# Reshaping a nanobody against an archaeal HIT domain protein

The surface covered by this nanobody was mostly loop: a proline-rich stretch at the target's N-terminus, the short helix following it, and nearby loops bearing hydrophobic side chains and arginines. The target was a HIT domain-containing protein from a Thermoplasmata archaeon, possibly one domain of a larger chain. Nothing was tested at the bench, so all structures and effects on binding are a model's predictions.

Target sequence: MPPGTPSAEPCIFCDIVAHRAPAYLVYEDAEAIAFLDIFPFTRGHLLVVPRHHVPRLTDLAPEEHAPYIRALATICRRAERLSPDYNVTLNQGAAAGQIVFHLHFHVIPRYGEANPFTPSARRRLSEEEARALVAELSPP

Starting nanobody: QVQLVESGGGLVQPGRSLRLSCAASGYTIRLYTMAWYRQAPGKQRELVASIYFNGYTRYADSVKGRFTISRDNGKNTVYLQMNSLKPEDTAVYYCNVNVGNYWGQGTQVTVSS

Structure prediction before any mutation:
């Protein structure tokens, strides 16, 4: 158990990692899990999450860095099925826009649109769209 | 300014129901985890129910099957429907949003015959 982990605070990503909460999963291994953001900025917006609950990249143990980055790179290659261009972003802290305090990278495919990064652009992903994306982003 | 205002508490007999409301202002709750906590006299504050941005809910074992948390993003409000109330549910109930650690003032629920 990592020191300083809050035991009483709810965390949706911990629940997804434990398969207690539903998510549209596209990848998982021993160190990380990846799933669709259900309020995406663009079609195919993915989250890449370490299984360990730490809020910041700098809280992740050094031995976990390589396997986490390998998972991220795998997901980037999956996103390339949708578009050759994508953002990889990390928000650390509330002032930087972090809402869930369990470390996660965003992988956000781009399709030539002007600026998708507005709060009003985030609409709930439908079940039908999610199932189509999972099929497209899963292994052949 | 972020504000959370709880309402709907009161004195009720065991077995009755109450519905608590938590109206939020100063931010939009759509993307956040909202929770209800309670604190009985002399006890630590405990998590009662939470609702995540994706709609998934969690409950303390002591209230599972009796309480239902819900949200109305259009009204920027979170609810706690409390059925089959027991004397051990007596507490001050607080609404919470996880970002910025904001809390309401609380609403008293008293279950007594």
């Amino acid at each position: 158990m990592p020191p300083g982990t809050p035991s009483a605070e709810p965390c949706i990503f911990c629940d997804i990692v434990a398969h207690r909460a539903p998510a549209y999963l596209v990848y998982e291994d021993a160190e990380a899990i990846a799933f669709l953001d259900i309020f995406p900025f663009t079609r195919g917006h993915l989250l890449v999450v370490p299984r360990h609950h730490v809020p910041r990249l700098t809280d992740l143990a050094p031995e976990e860095h390589a396997p986490y980055i390998r998972a991220l790179a795998t997901i980037c290659r999956r996103a390339e099925r949708l578009s050759p261009d994508y953002n990889v972003t990390l928000n650390q802290g509330a002032a930087a826009g972090q809402i869930v305090f369990h470390l996660h990278f965003h992988v956000i495919p781009r399709y030539g649109e002007a600026n998708p990064f507005t709060p009003s652009a985030r609409r709930r992903l439908s079940e039908e769209e999610a199932r189509a994306l999972v099929a497209e982003l899963s292994p052949p | 300014q972020v504000q959370l205002v709880e309402s709907g508490g009161g004195l009720v007999q065991p077995g009755r129901s109450l519905r608590l409301s938590c109206a939020a202002s100063g931010y939009t709750i759509r993307l956040y985890t909202m929770a209800w906590y309670r604190q009985a006299p002399g006890k630590q504050r405990e998590l009662v129910a939470s609702i995540y941005f994706n709609g998934y809910t969690r409950y303390a074992d002591s209230v599972k099957g009796r309480f239902t948390i819900s949200r109305d993003n259009g009204k920027n409000t979170v609810y706690l429907q409390m059925n089959s109330l027991k004397p051990e549910d007596t507490a001050v109930y607080y609404c919470n949003v996880n970002v910025g650690n904001y809390w309401g003032q609380g609403t008293q629920v008293t279950v007594s015959s």

Residues are numbered sequentially along each chain, without an antibody numbering scheme. Each mutant was built on the current lead, the best design up to that point, and compared with it.

## V99G

The first replacement, V99G, removed a side chain from the nanobody's CDR3. The starting design had no reliable placement on the target, so Val99 had no known partners.

The mutant ranked better and became the current lead. It settled into a defined pose, with Gly99 only grazing the target's Glu9. So faint a contact hardly explains the gain; glycine may instead have let the short loop adopt a shape that valine hindered.

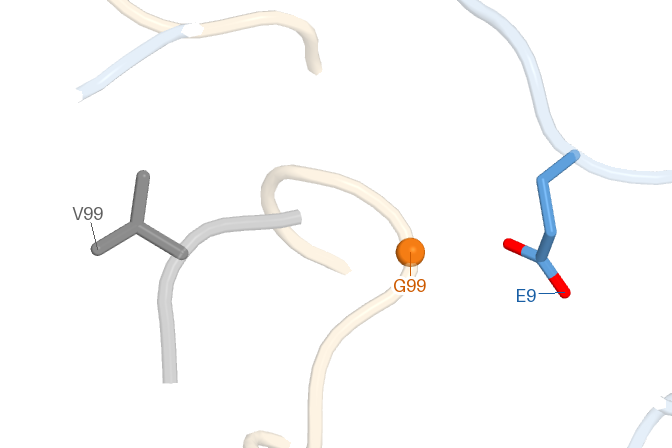
V99G near the target's Glu9, with the old binder laid onto the new pose, the old side chain in gray, the new residue in orange and target residues in blue. Each close-up shows one of several predicted models, with close polar atoms joined by dashes; the text goes by what most predictions agree on, which may be fewer bonds.

## F53I and N54L

In CDR2, F53I shrank a phenylalanine that rested against the target's Ile12, Ile38 and Phe39. N54L replaced an asparagine that lay against the target's Ile38 and hydrogen-bonded through its backbone to Arg124.

Predicted affinity fell sharply, and the lead was kept. The mutant could not be placed reliably. Lost aromatic packing or a turn disturbed by the loss of asparagine could each have been responsible.

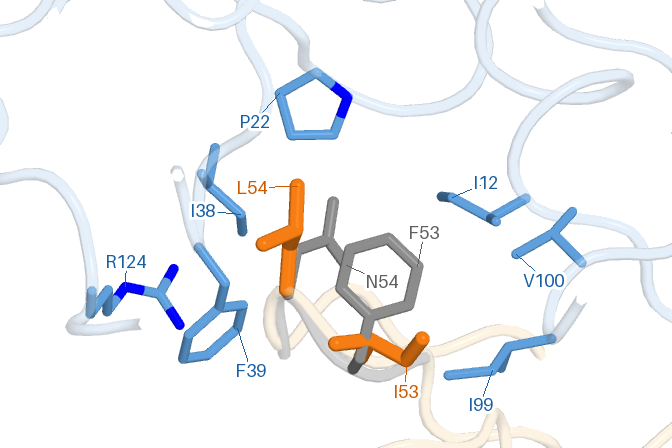
F53I and N54L overlaid on the lead's pose, near the target's Ile12, Ile38, Phe39 and Arg124.

## Y52W

Y52W enlarged a well-connected CDR2 residue. Tyr52 lay across the target's Pro10, Cys11, Ile12 and Asp15, making hydrogen bonds to the Cys11 backbone and to Asp15.

This mutant ranked far worse and was dropped. No dependable pose remained. Tryptophan is aromatic too, but it is wider and has no hydroxyl, so it probably could not reproduce tyrosine's combination of fit and hydrogen bonding.

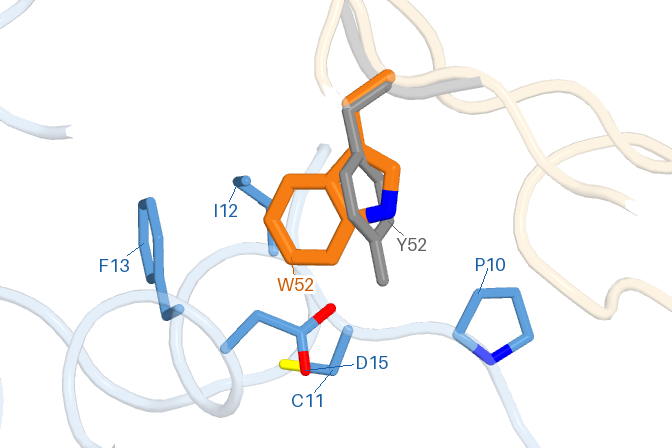
Y52W overlaid on the lead's pose, beside the target's Pro10, Cys11, Ile12 and Asp15.

## S50E, Y52F and Y56W

S50E put a charge where the binder's serine touched the target's Pro10, and Y52F removed the hydroxyl from the tyrosine bonded to the target's Cys11 and Asp15. Y56W enlarged a ring that covered the target's Arg20, Ala21 and Pro22 and hydrogen-bonded to the Arg20 backbone.

The predicted effect was strongly negative, and none was kept. With the pose uncertain, blame could not be divided, although the lost hydroxyl and a glutamate pressed against proline were both plausible costs.

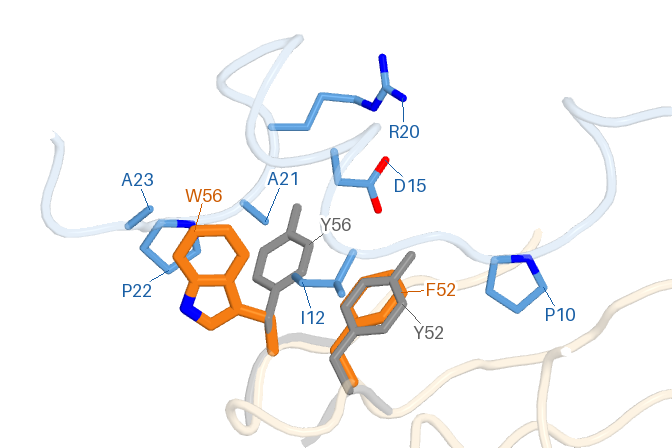
Y52F and Y56W overlaid on the lead's pose, with the target's Pro10, Ile12, Asp15 and Arg20 to Pro22.

## Y56T and N98T

Y56T took away the ring lying over the target's Arg20 to Pro22. In CDR3, N98T replaced an asparagine hydrogen-bonded to the backbone of the target's Ile99.

Predicted affinity decreased, leaving the lead unchanged. The model gave no firm placement. Threonine was probably too small to cover what the binder's Tyr56 had covered, but the shorter reach at position 98 may also have mattered.

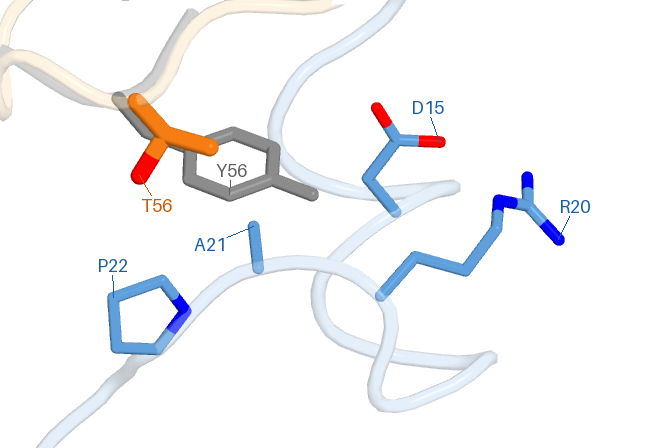
Y56T with the target's Asp15, Arg20, Ala21 and Pro22.

## S50T

S50T added one methyl group to the CDR2 serine that sat against the target's Pro10.

The mutant ranked far worse and was set aside. That small addition was enough to leave the pose unresolved. Since threonine keeps the hydroxyl, the likely problem was space, with no room for a branched side chain beside the proline ring.

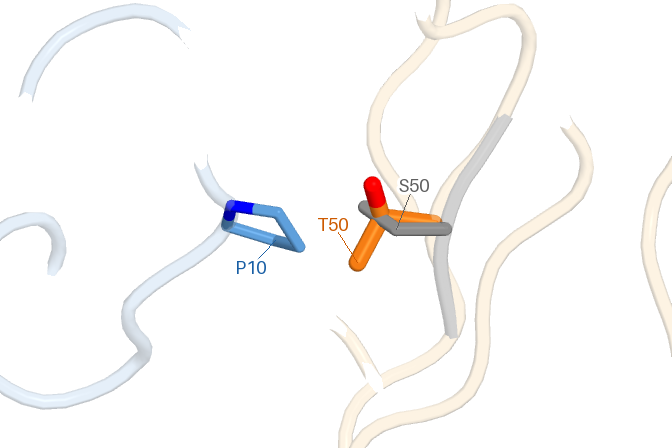
S50T overlaid on the lead's pose, next to the target's Pro10.

## Y32M

In CDR1, Y32M put a flexible side chain in place of a tyrosine that leaned on the target's Ile99.

Predicted affinity was essentially unchanged, so the lead stayed. Met32 made contact with the same isoleucine, suggesting that this spot did not need an aromatic ring.

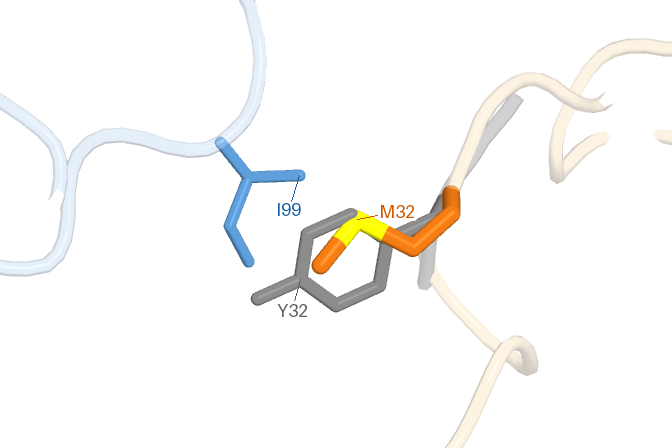
Y32M beside the target's Ile99.

## L31Q, S50L and Y52R

L31Q introduced a polar group where the binder's leucine met the target's Phe39 and Ile99. S50L added bulk against the target's Pro10, while Y52R replaced the tyrosine spanning the target's Pro10, Cys11, Ile12 and Asp15.

Predicted affinity fell steeply, and the set was discarded. No trustworthy pose emerged. Arginine might in principle have paired with Asp15, but positions 50 and 52 had each already proved sensitive, and either change could have been enough.

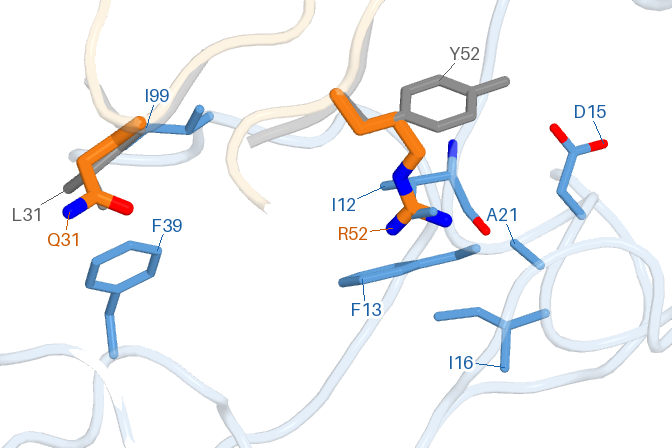
Y52R and L31Q overlaid on the lead's pose, near the target's Ile12, Asp15, Phe39 and Ile99.

## L31Q and N54F

L31Q again replaced the leucine touching the target's Phe39 and Ile99. It came with N54F, which put a ring where asparagine contacted the target's Ile38 and, through the backbone, Arg124.

The pair ranked far worse and went no further. Its placement was unreliable. Glutamine seemed a poor match for hydrophobic partners, and a bulky nonpolar residue at 54 had now appeared in two losing mutants, but neither change was tested alone.

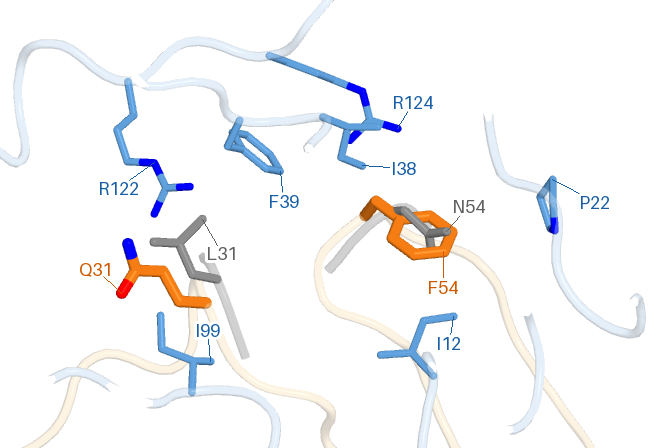
N54F and L31Q with the target's Ile38, Phe39, Ile99, Arg122 and Arg124.

## Y56F and R58N

Y56F removed the hydroxyl from the binder's tyrosine over the target's Arg20, Ala21 and Pro22. R58N replaced a CDR2 arginine that formed a salt bridge with the target's Asp15 but also sat near the like-charged Arg20.

Predicted affinity rose, and both replacements entered the current lead. Phe56 kept the packing while giving up the hydrogen bond to the Arg20 backbone, and Asn58 hydrogen-bonded to Asp15. A neutral amide may have held the aspartate without repelling the target's arginine, though the two contributions were not separated.

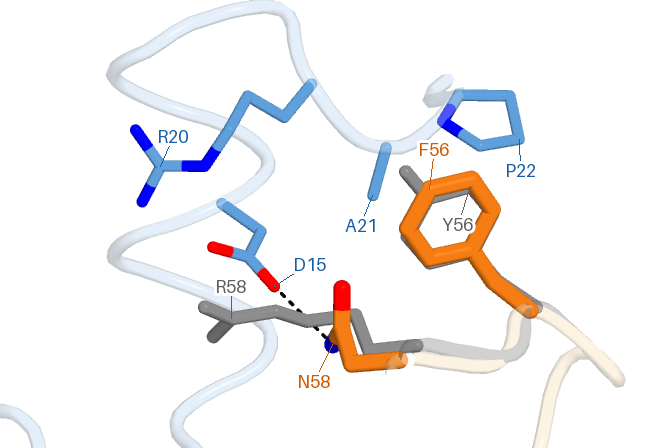
Y56F and R58N with the target's Asp15, Arg20, Ala21 and Pro22.

## Y32F and N98F

Y32F trimmed the binder's tyrosine against the target's Ile99. N98F enlarged a CDR3 asparagine that, in this lead, only brushed the target's Glu9, Pro10 and Ile99.

The predicted effect was heavily negative, so the lead stood. The mutant had no well-defined pose. Because position 32 had accepted methionine, crowding by Phe98 was the likelier cause, though this remained an inference.

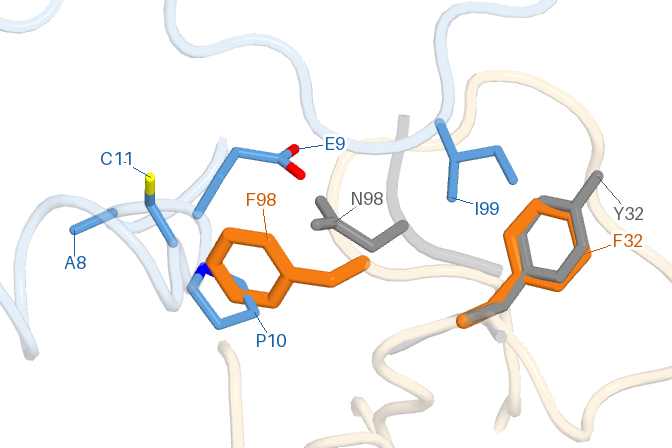
N98F and Y32F overlaid on the lead's pose, near the target's Glu9, Pro10 and Ile99.

## Y52I

Y52I put a branched aliphatic side chain in place of the binder's tyrosine, which still covered the target's Pro10 to Ile12 and hydrogen-bonded to Cys11 and Asp15.

Predicted affinity decreased greatly, and tyrosine was retained. The model again could not settle on a pose. Together with the tryptophan result, this suggested that hydrophobicity alone was insufficient and that the site wanted a flat ring tipped with a hydroxyl.

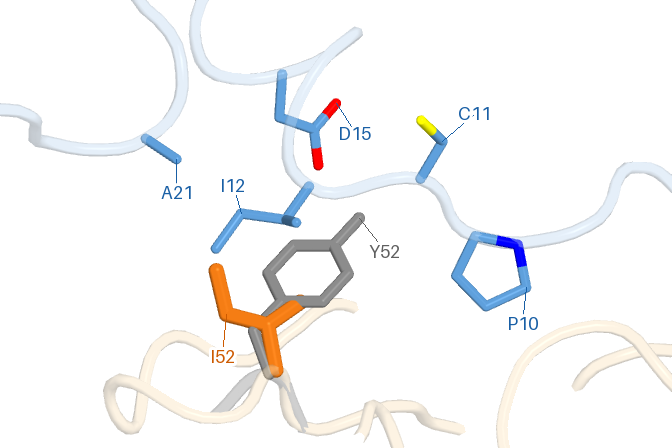
Y52I overlaid on the lead's pose, beside the target's Pro10, Cys11, Ile12 and Asp15.

## Y32D and G55E

Two acids went into the binder. Y32D replaced the tyrosine against the target's Ile99, and G55E added a side chain to a CDR2 glycine with no consistent target contact.

This mutant ranked far better and became the current lead. Asp32 still touched Ile99, while Glu55 formed a salt bridge with the target's Arg124. Elsewhere, the binder's Leu31 gained contact with the target's Arg122, and its Arg45 hydrogen-bonded to the backbone of the target's Gly4. Added negative charge plausibly suited this arginine-bearing edge, but neither acid could be credited alone.

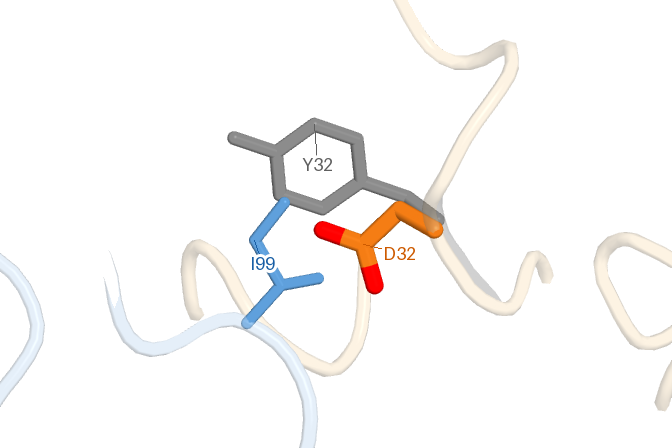
Y32D beside the target's Ile99.

## R30K, L31F and F53I

R30K replaced a CDR1 arginine that lay against the target's Phe39 and hydrogen-bonded to the Arg122 backbone. L31F enlarged the leucine touching the target's Phe39, Ile99 and Arg122. F53I again shrank the ring against the target's Ile12, Ile38 and Phe39.

Predicted affinity increased, and all three were carried forward. Phe31 packed against Phe39 and Arg122, Ile53 kept only Phe39, and Lys30 merely skimmed that ring. The binder's Glu55 also lost its salt bridge to Arg124.

These thinner contacts did not explain the gain, although a larger residue at 31 and a smaller one at 53 may have fitted together better around Phe39. Isoleucine was evidently acceptable at 53 in this background, which cast more suspicion on N54L in the earlier pairing.

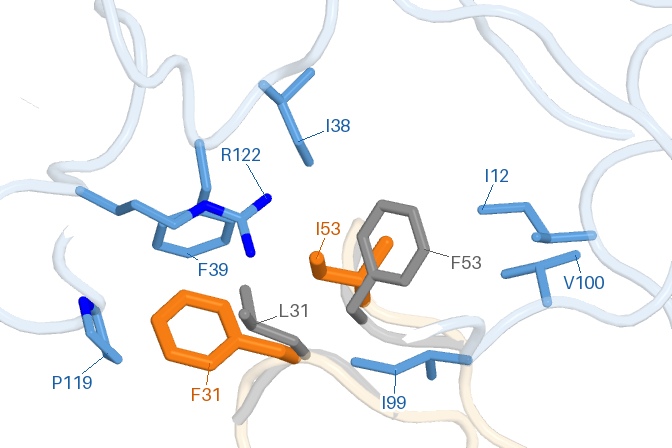
F53I and L31F with the target's Ile12, Ile38, Phe39, Ile99 and Arg122.

## T33F

T33F placed a large ring where a CDR1 threonine rested on the target's Pro10.

The mutant ranked far worse and was not kept. It lacked a credible pose. As with the binder's Ser50, a small residue seemed to fill the space beside the proline already, so phenylalanine probably pushed the surfaces apart.

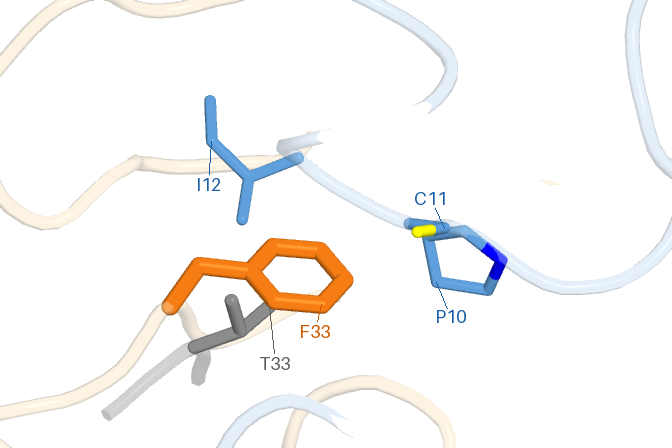
T33F with the target's Pro10, Cys11 and Ile12.

## The final design

The best design carried R30K, L31F, Y32D, F53I, G55E, Y56F, R58N and V99G. It ranked far better than the start, and its interface was predicted with confidence.

Final nanobody: QVQLVESGGGLVQPGRSLRLSCAASGYTIKFDTMAWYRQAPGKQRELVASIYINEFTNYADSVKGRFTISRDNGKNTVYLQMNSLKPEDTAVYYCNVNGGNYWGQGTQVTVSS

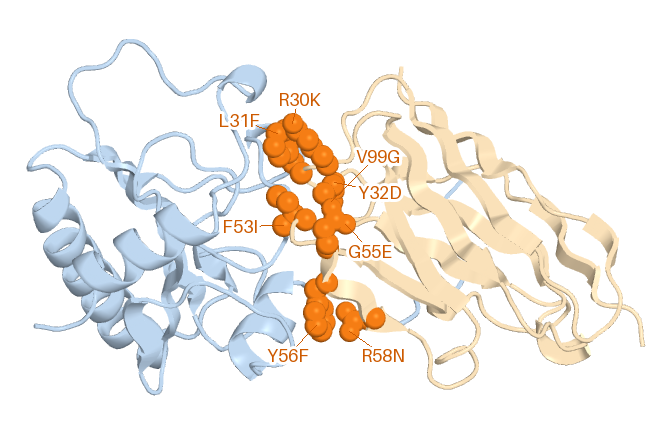
The whole final complex, with the target in pale blue, the binder in pale orange and the side chains that differ from the start as orange spheres.

## What this target wants from a binder

The predictions favored a close fit around the target's Pro10 to Asp15. The binder's Tyr52 was central, packing along this stretch and hydrogen-bonding to Cys11 and Asp15. Its Thr33, Ser50, Asn98 and framework Leu47 surrounded Pro10, and glycine was preferred to valine at binder position 99.

Beside that core, the favored design placed Phe56 over the target's Arg20 to Pro22, with neutral Asn58 bonded to Asp15 and Asn54 to the Pro22 backbone. Hydrophobic Phe31 and Ile53 met the target's Phe39. Binder position 32 accepted varied side chains against the target's Ile99, and acids at 32 and 55 were favored as a pair, although the Glu55 salt bridge did not persist.

The clearest things to avoid, by these predictions, were replacing the binder's Tyr52 and adding bulk at 33 or 50. Large hydrophobic residues at 54 or 98, glutamine at 31, and threonine or tryptophan at 56 also looked unfavorable, but that evidence came only from mutants with several replacements.